The target was a DUF2018 family protein from Campylobacterales: MSELQYLPLLNVEYFKAFNNTENIEIQNAVKISLMMVKGFREILDELNFDEEKLRTLQFNLDDNYEVVEEIFKTMNESEIKKNLDDLLTQMVKLEMEIGDLILEHRHAS

The starting antibody Fv, with VH and VL each numbered sequentially, was: VH: EVQLVESGGGVVQPGGSLRLSCAASGFTFSDYDMHWVRQAPGKGLEWVSVIYSNTDKSYYADSVKGRFSISRDDSKNSLYLQMNSLRTEDTALYYCAKDIDVELMTSSSDLGTFDVWGQGTTVTVSS VL: QSVLTQPPSASGTPGQRVTISCSGSSSNFRYGNINWYQQLPGTAPKLLIYSNNKRPSGVPDRFSGSKSGTSASLAISGLQSEDEADYYCAAGLFSNKAVFGGGTKLTVL

A model of the two together, with the target as the first chain:
Amino acid sequence: MSELQYLPLLNVEYFKAFNNTENIEIQNAVKISLMMVKGFREILDELNFDEEKLRTLQFNLDDNYEVVEEIFKTMNESEIKKNLDDLLTQMVKLEMEIGDLILEHRHAS
Amino acid sequence: EVQLVESGGGVVQPGGSLRLSCAASGFTFSDYDMHWVRQAPGKGLEWVSVIYSNTDKSYYADSVKGRFSISRDDSKNSLYLQMNSLRTEDTALYYCAKDIDVELMTSSSDLGTFDVWGQGTTVTVSS
Amino acid sequence: QSVLTQPPSASGTPGQRVTISCSGSSSNFRYGNINWYQQLPGTAPKLLIYSNNKRPSGVPDRFSGSKSGTSASLAISGLQSEDEADYYCAAGLFSNKAVFGGGTKLTVL
Repeated sequence: MSELQYLPLLNVEYFKAFNNTENIEIQNAVKISLMMVKGFREILDELNFDEEKLRTLQFNLDDNYEVVEEIFKTMNESEIKKNLDDLLTQMVKLEMEIGDLILEHRHAS
Repeated sequence: EVQLVESGGGVVQPGGSLRLSCAASGFTFSDYDMHWVRQAPGKGLEWVSVIYSNTDKSYYADSVKGRFSISRDDSKNSLYLQMNSLRTEDTALYYCAKDIDVELMTSSSDLGTFDVWGQGTTVTVSS
Repeated sequence: QSVLTQPPSASGTPGQRVTISCSGSSSNFRYGNINWYQQLPGTAPKLLIYSNNKRPSGVPDRFSGSKSGTSASLAISGLQSEDEADYYCAAGLFSNKAVFGGGTKLTVL
């Protein structure tokens, strides 16, 4: 398994930025995103490729993306909105990395 | 000669059920993710559901989640859509669609591109 | 949910070049590939363009696609009467979901 190039760096500073917002949906989406990154890391640490786990993670990440994006579209310009745009971008990059691993494995077959 | 042929459409009352089928030929059905896409009369295309080629996993548009169930039988080269609790807004032409050949792809973002479509089967939900 | 915006209609005369736009504001649109479908009257959609600008076998080279940031375009050069159809842009999300634009009805005058 090759090292992932664009795995997002979700950290406590992201969480702090969103904890200062009243929007609990954003706070939950950030927590879920951190858990998804951890879950992806755990799948990568396994010795066997598991497409089903990767697809499940990918679909859950997409669902979380939709929640965050709907909130983002309603926001005025702000530092929180910029941070949320970065979070949305990192979720897409993670989905791309997962998809590329699946395609790489399908090509080898 | 790649072909998808849908069947099972009809007229039902709201709250009713229908089961759609899609017969596939001309390609190795078990290698491809398969989809249902619908088109209400005079309207655009709406993705409905996907079932993956190598798992029992399936996913649904929010508008049908909990009411529709997609399934496949690789031994019969067949895709199915069980539609329950039908509503008038489910009235549409339902297409079976094959996800893009891996050889054509330049990125994983090409997944969800449909290179083969069936002719569709009509579902009408009316009182 | 992601929205792809197309003009509801377009028109041209035989021999002209016509473009149909598609725009989206989401991160999926910015980083993902766009595809286009042609739907002739009374028929199923047909894949016309994939990966932003690639043509499947059998699609004439007078059809071309491009994508830049939040905007994508389908161009038809040497317009012919048989090009009269509905055209849809679409984006595949990495979890294999598809999002379609509202469609553009092209009239050949």

All structures and binding effects described here were predicted by computation, and none was measured in an experiment.

Trial 1 made the substitution VL G32K in CDR-L1, where the glycine had no lasting contact with the target. The variant was predicted to bind far more tightly than the starting design and became the baseline. The lysine found no steady partner either, but VH Y59 gained a hydrogen bond to target T56, and VL S27 gained bonds to target Y65 and E69, while some other contacts lapsed. The benefit may have been indirect, through a stiffer loop or added positive charge near an acidic surface.

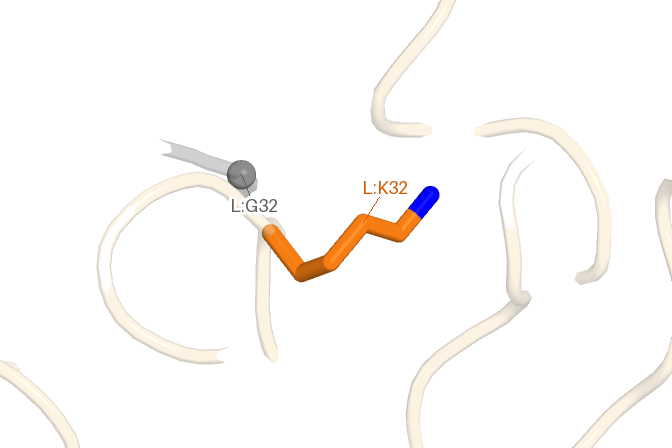
VL G32K is shown with the old side chain gray and the new one orange; target residues, blue in the close-ups, are too distant to be drawn here. Only one of the repeated predictions is pictured each time, with dashes for its possible hydrogen bonds; the text counts only contacts that most of the models share.

Trial 2 introduced VL S95D in CDR-L3. The serine lay against target Q58 and F59 and hydrogen-bonded to target D62. The modelled complex appeared far less stable than the baseline. The binder could not be placed reliably, but repulsion between the new carboxylate and target D62 was a plausible cause.

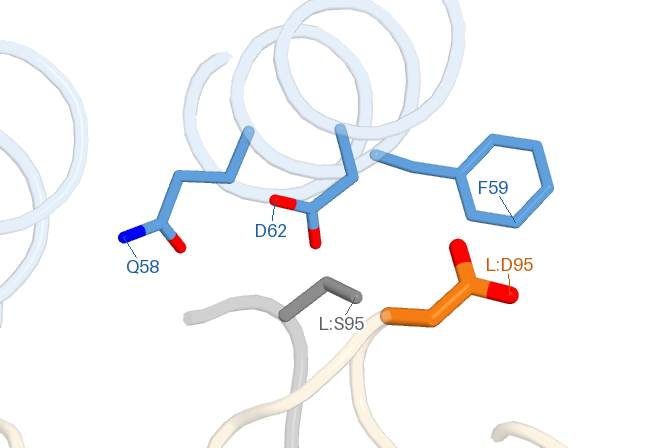
VL S95D is shown with target Q58, F59 and D62.

Trial 3 combined VH N54R in CDR-H2 with VL Y31S in CDR-L1. The asparagine hydrogen-bonded to target E51 and touched R106, while the tyrosine covered target V92 and M96. With both substitutions, the binder was predicted to grip much worse than the baseline, and its orientation was uncertain. Either the disruption of a compact polar contact or the removal of an aromatic ring could have been responsible.

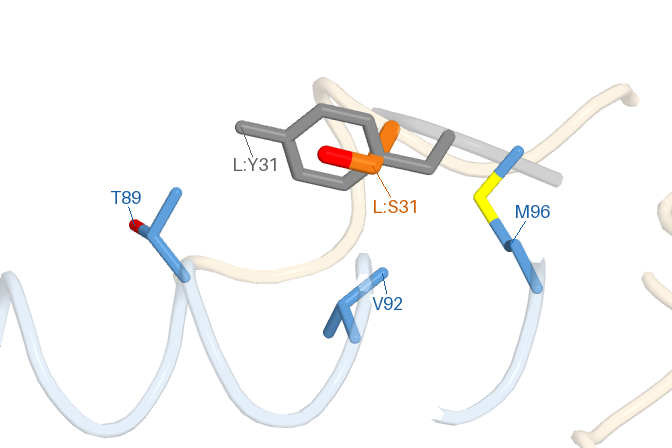
VL Y31S is shown with target T89, V92 and M96.

Trial 4 enlarged a CDR-L3 ring with VL F94W. The phenylalanine rested on target V92, E95 and M96, and its backbone bonded to target Q58. Swapping in tryptophan was expected to leave a weaker binder than the baseline. The indole kept those packing partners and reached target D62, but the Q58 bond disappeared, as did the bond from VH Y59 to target T56. The extra bulk may have shifted the surrounding interface.

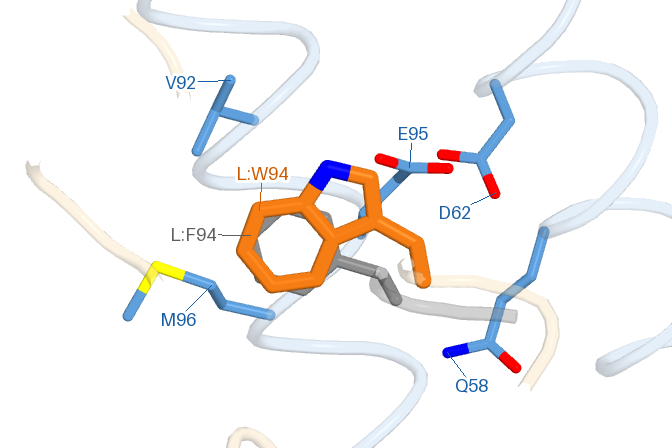
VL F94W is shown with target Q58, D62, V92, E95 and M96.

Trial 5 tested VH D33E in CDR-H1, where the aspartate formed salt bridges with target R55 and R106. This variant was predicted to bind far less tightly than the baseline. Glutamate retained only the R106 bridge, and VH N54 lost its bond to target E51. Since the charge was unchanged, the longer side chain probably fitted the site poorly.

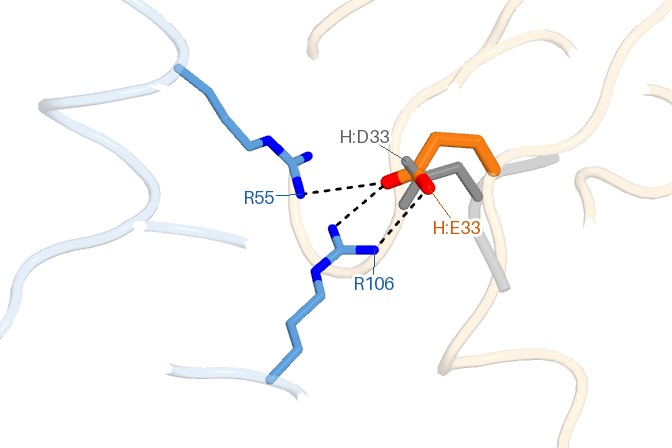
VH D33E is shown with target R55 and R106.

Trial 6 made VL K97M in CDR-L3, replacing a lysine that touched target F59 and formed a salt bridge with target D63. Carrying methionine, the computed complex appeared far less stable than the baseline and had no dependable geometry. Methionine offers similar reach without a charge, which suggested that the positive charge mattered beside this acidic stretch of helix.

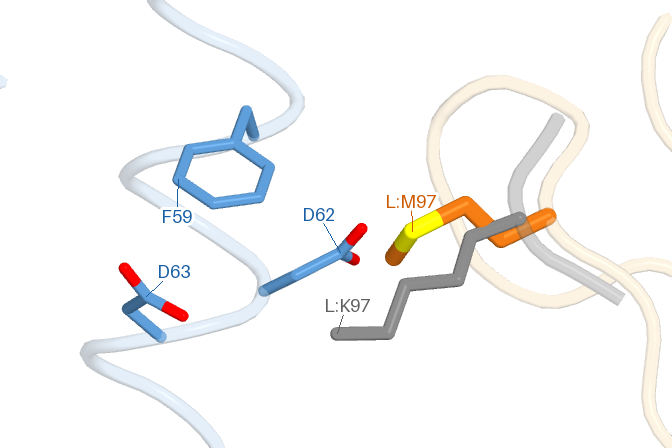
VL K97M is shown with target F59, D62 and D63.

Trial 7 introduced VH T55V in CDR-H2, where the threonine sat against target E51 and E52. With valine, the predicted grip was worse than that of the baseline. Valine touched the same glutamates, but neighbouring VH N54 lost its bond to target E51, and CDR-L3 lost contacts with target Q58. A hydroxyl probably suited these charged surroundings better than a methyl group.

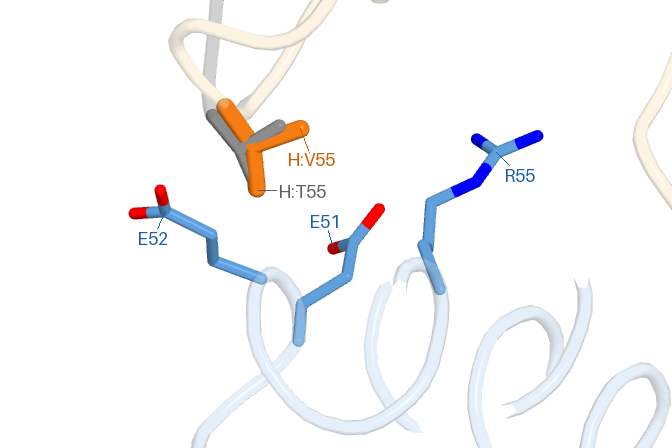
VH T55V is shown with target E51, E52 and R55.

Trial 8 paired VH K57N in CDR-H2 with VL S26F in CDR-L1. The lysine leaned on target E52, and the serine hydrogen-bonded to target E69. Swapping in the pair was expected to leave a far weaker binder than the baseline. No trustworthy arrangement of the complex emerged. Phenylalanine could not replace a hydroxyl bond, and asparagine had less reach than lysine, but their effects could not be separated.

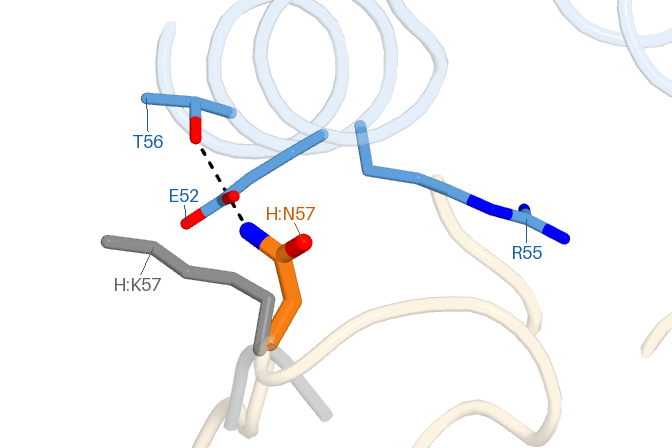
VH K57N is shown with target E52, R55 and T56.

Trial 9 changed that same lysine beside target E52 on its own, as VH K57Q. The variant was predicted to bind more tightly and became the baseline, now carrying VL G32K and VH K57Q. Glutamine lay along target E52 and R55 and hydrogen-bonded to the E52 backbone and to T56, while VH Y52 gained contact with target F59. An amide on a flexible arm apparently reached polar groups on this helix that lysine had left unused.

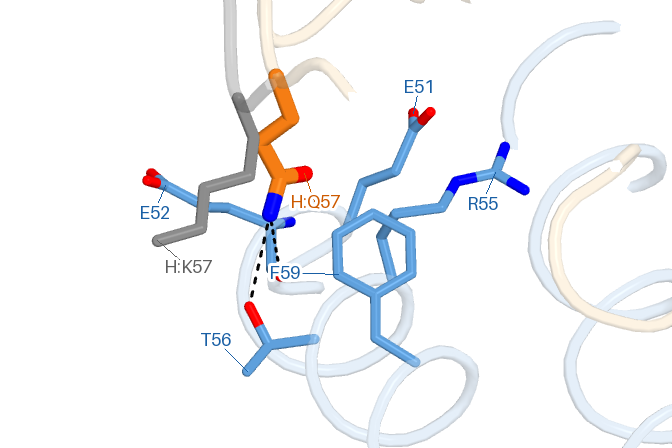
VH K57Q is shown with target E51, E52, R55, T56 and F59.

Trial 10 combined VH Q57S with VH V102E in CDR-H3. The glutamine engaged target E52, R55 and T56, and the valine touched target H107. The modelled complex appeared less stable than the baseline. Serine kept only the packing against target E52, while glutamate added a hydrogen bond to target H107. Loss of the glutamine's bonds was a possible cause, although this trial alone could not establish it.

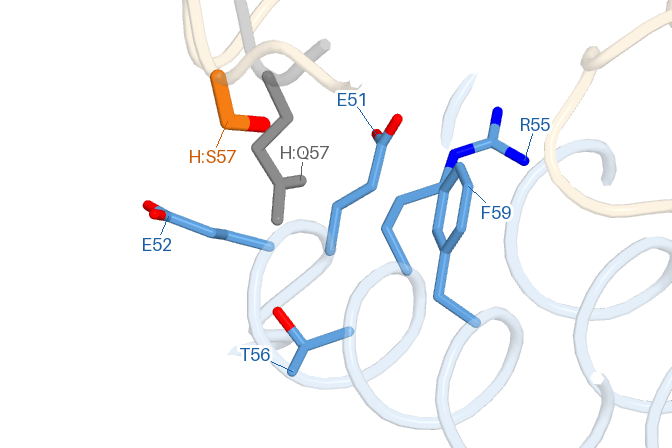
VH Q57S is shown with target E51, E52, R55, T56 and F59.

Trial 11 placed VH S107R in CDR-H3, where the serine only grazed target D100 and L103. With arginine, the binder was predicted to grip worse than the baseline. Salt bridges formed with target E97 and D100, but VL contacts were lost, including VL K32 with target M96 and VL K97 with target E66. The local gain may have come at the expense of how VL was seated.

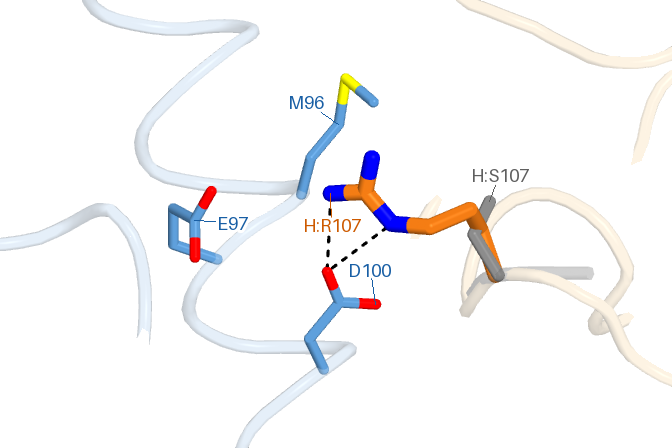
VH S107R is shown with target M96, E97 and D100.

Trial 12 tested VH V102E alone, again replacing the valine against target H107. The swap was expected to leave about as good a binder as the baseline, and it was not retained. A hydrogen bond to H107 replaced the packing, apparently an even trade. This pointed to VH Q57S as the likely liability in trial 10.

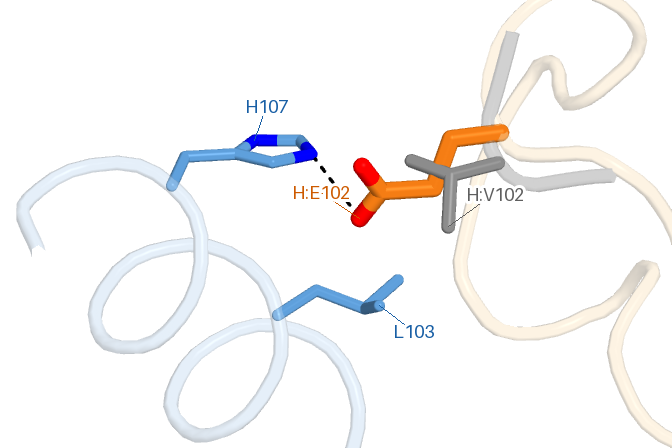
VH V102E is shown with target L103 and H107.

Trial 13 made VH Q57H, replacing the glutamine that spanned target E52, R55 and T56. The variant was predicted to bind less tightly than the baseline. Histidine still touched E52 and bonded to T56, but lacked the R55 contact and the bond to the E52 backbone. A rigid ring probably could not satisfy all the partners that glutamine had reached.

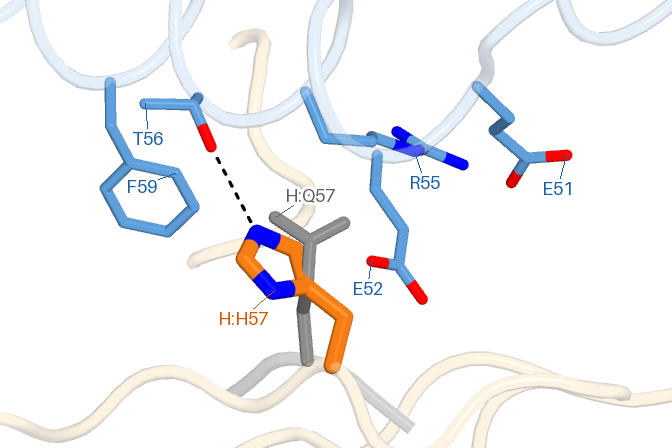
VH Q57H is shown with target E51, E52, R55, T56 and F59.

Trial 14 joined VH M105I in CDR-H3 with VL Y31F in CDR-L1. The methionine touched target L103, and the tyrosine now lay on target T89, V92 and K93. Carrying both, the modelled complex appeared more stable, and this design became the baseline. Both residues kept their partners, the phenylalanine added target M96, and the backbones of VH I105 and V102 bonded to target H107. Isoleucine may have steadied its loop, and phenylalanine may have fitted the nonpolar patch more closely, but neither could be credited alone.

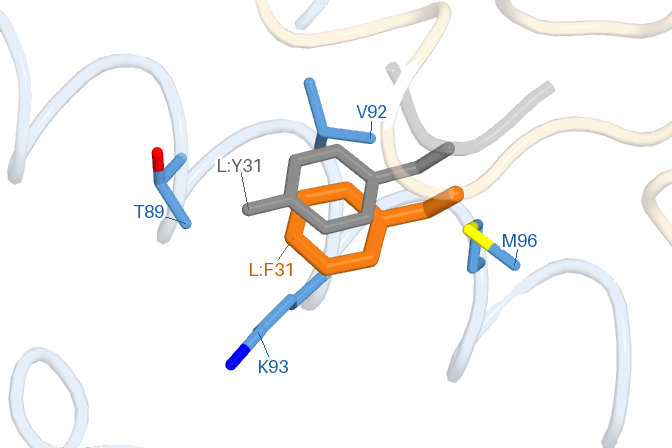
VL Y31F is shown with target T89, V92, K93 and M96.

Trial 15 combined VH D33N in CDR-H1 with VH L111W in CDR-H3. In this baseline the aspartate paired with target R106, and the leucine had no persistent target contact. With the two substitutions, the predicted grip was much worse, and the binder's placement was unresolved. Neutralizing the aspartate would remove a salt bridge, and tryptophan might crowd the loop, so either could have contributed.

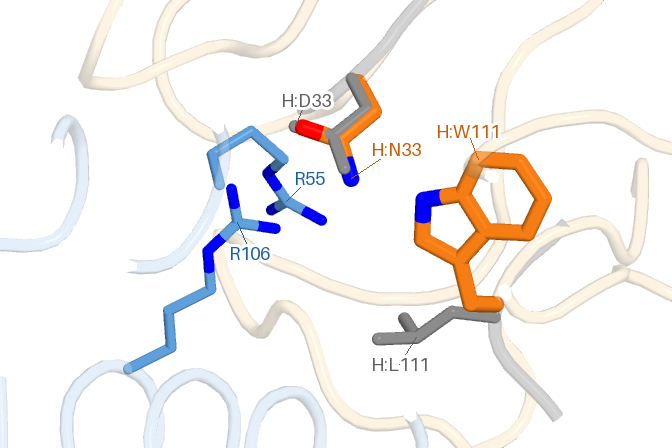
VH D33N and VH L111W are shown laid onto the earlier design's pose, with target R55 and R106.

Trial 16 introduced VH Y52V in CDR-H2, where the tyrosine rested against target R55 and F59. Swapping in valine was expected to leave a weaker binder than the baseline. Valine kept only the R55 contact, and VH Q57 no longer touched that arginine. The smaller side chain was probably too short to span both target residues.

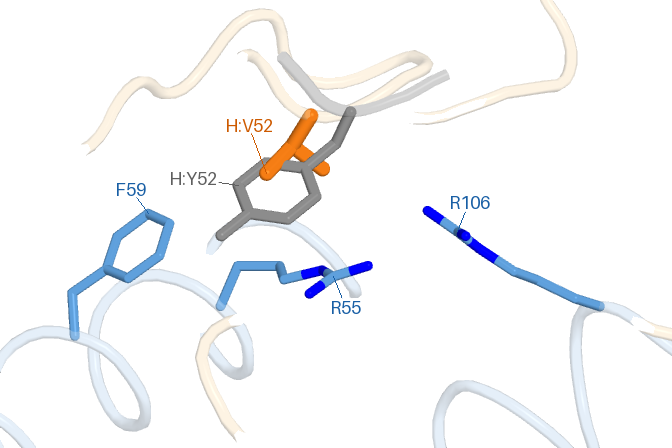
VH Y52V is shown with target R55, F59 and R106.

The best design was that of trial 14, carrying VH K57Q, VH M105I, VL Y31F and VL G32K, and it was predicted to bind far more tightly than the starting design. Its sequence was: VH: EVQLVESGGGVVQPGGSLRLSCAASGFTFSDYDMHWVRQAPGKGLEWVSVIYSNTDQSYYADSVKGRFSISRDDSKNSLYLQMNSLRTEDTALYYCAKDIDVELITSSSDLGTFDVWGQGTTVTVSS VL: QSVLTQPPSASGTPGQRVTISCSGSSSNFRFKNINWYQQLPGTAPKLLIYSNNKRPSGVPDRFSGSKSGTSASLAISGLQSEDEADYYCAAGLFSNKAVFGGGTKLTVL

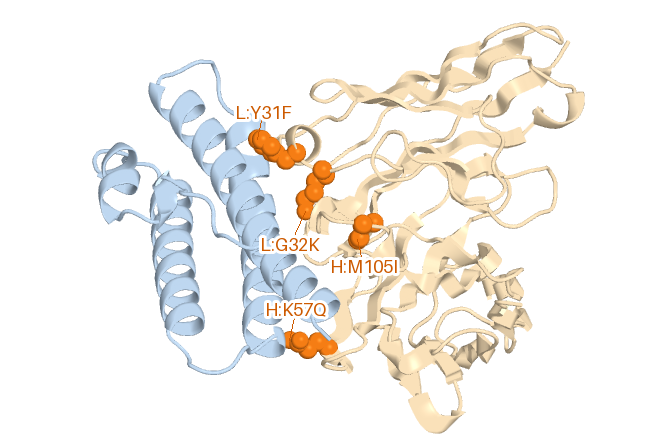
The whole final complex is shown with the target pale blue, the binder pale orange and the side chains that differ from the start as orange spheres.

Against this helical, largely acidic surface, the predictions favored well-placed charges. These were lysine at VL 32, which ultimately paired with target E95, lysine at VL 97 beside target D62 and E66, and a short aspartate at VH 33 facing target R106. Along target E51 to T56, they favored neutral polar side chains, notably glutamine at VH 57 and threonine at VH 55.

Aromatic rings supplied much of the modelled packing, with tyrosine at VH 52 over target R55 and F59, and phenylalanines at VL 31 and 94 around target V92. Aliphatic residues at VH 102 and 105 met target L103, although VH 102 also tolerated glutamate. The predictions disfavored an acid at VL 95, a neutral methionine at VL 97, a small side chain at VH 52, and larger replacements at VH 33, VH 107 or VL 94, even when these made new contacts.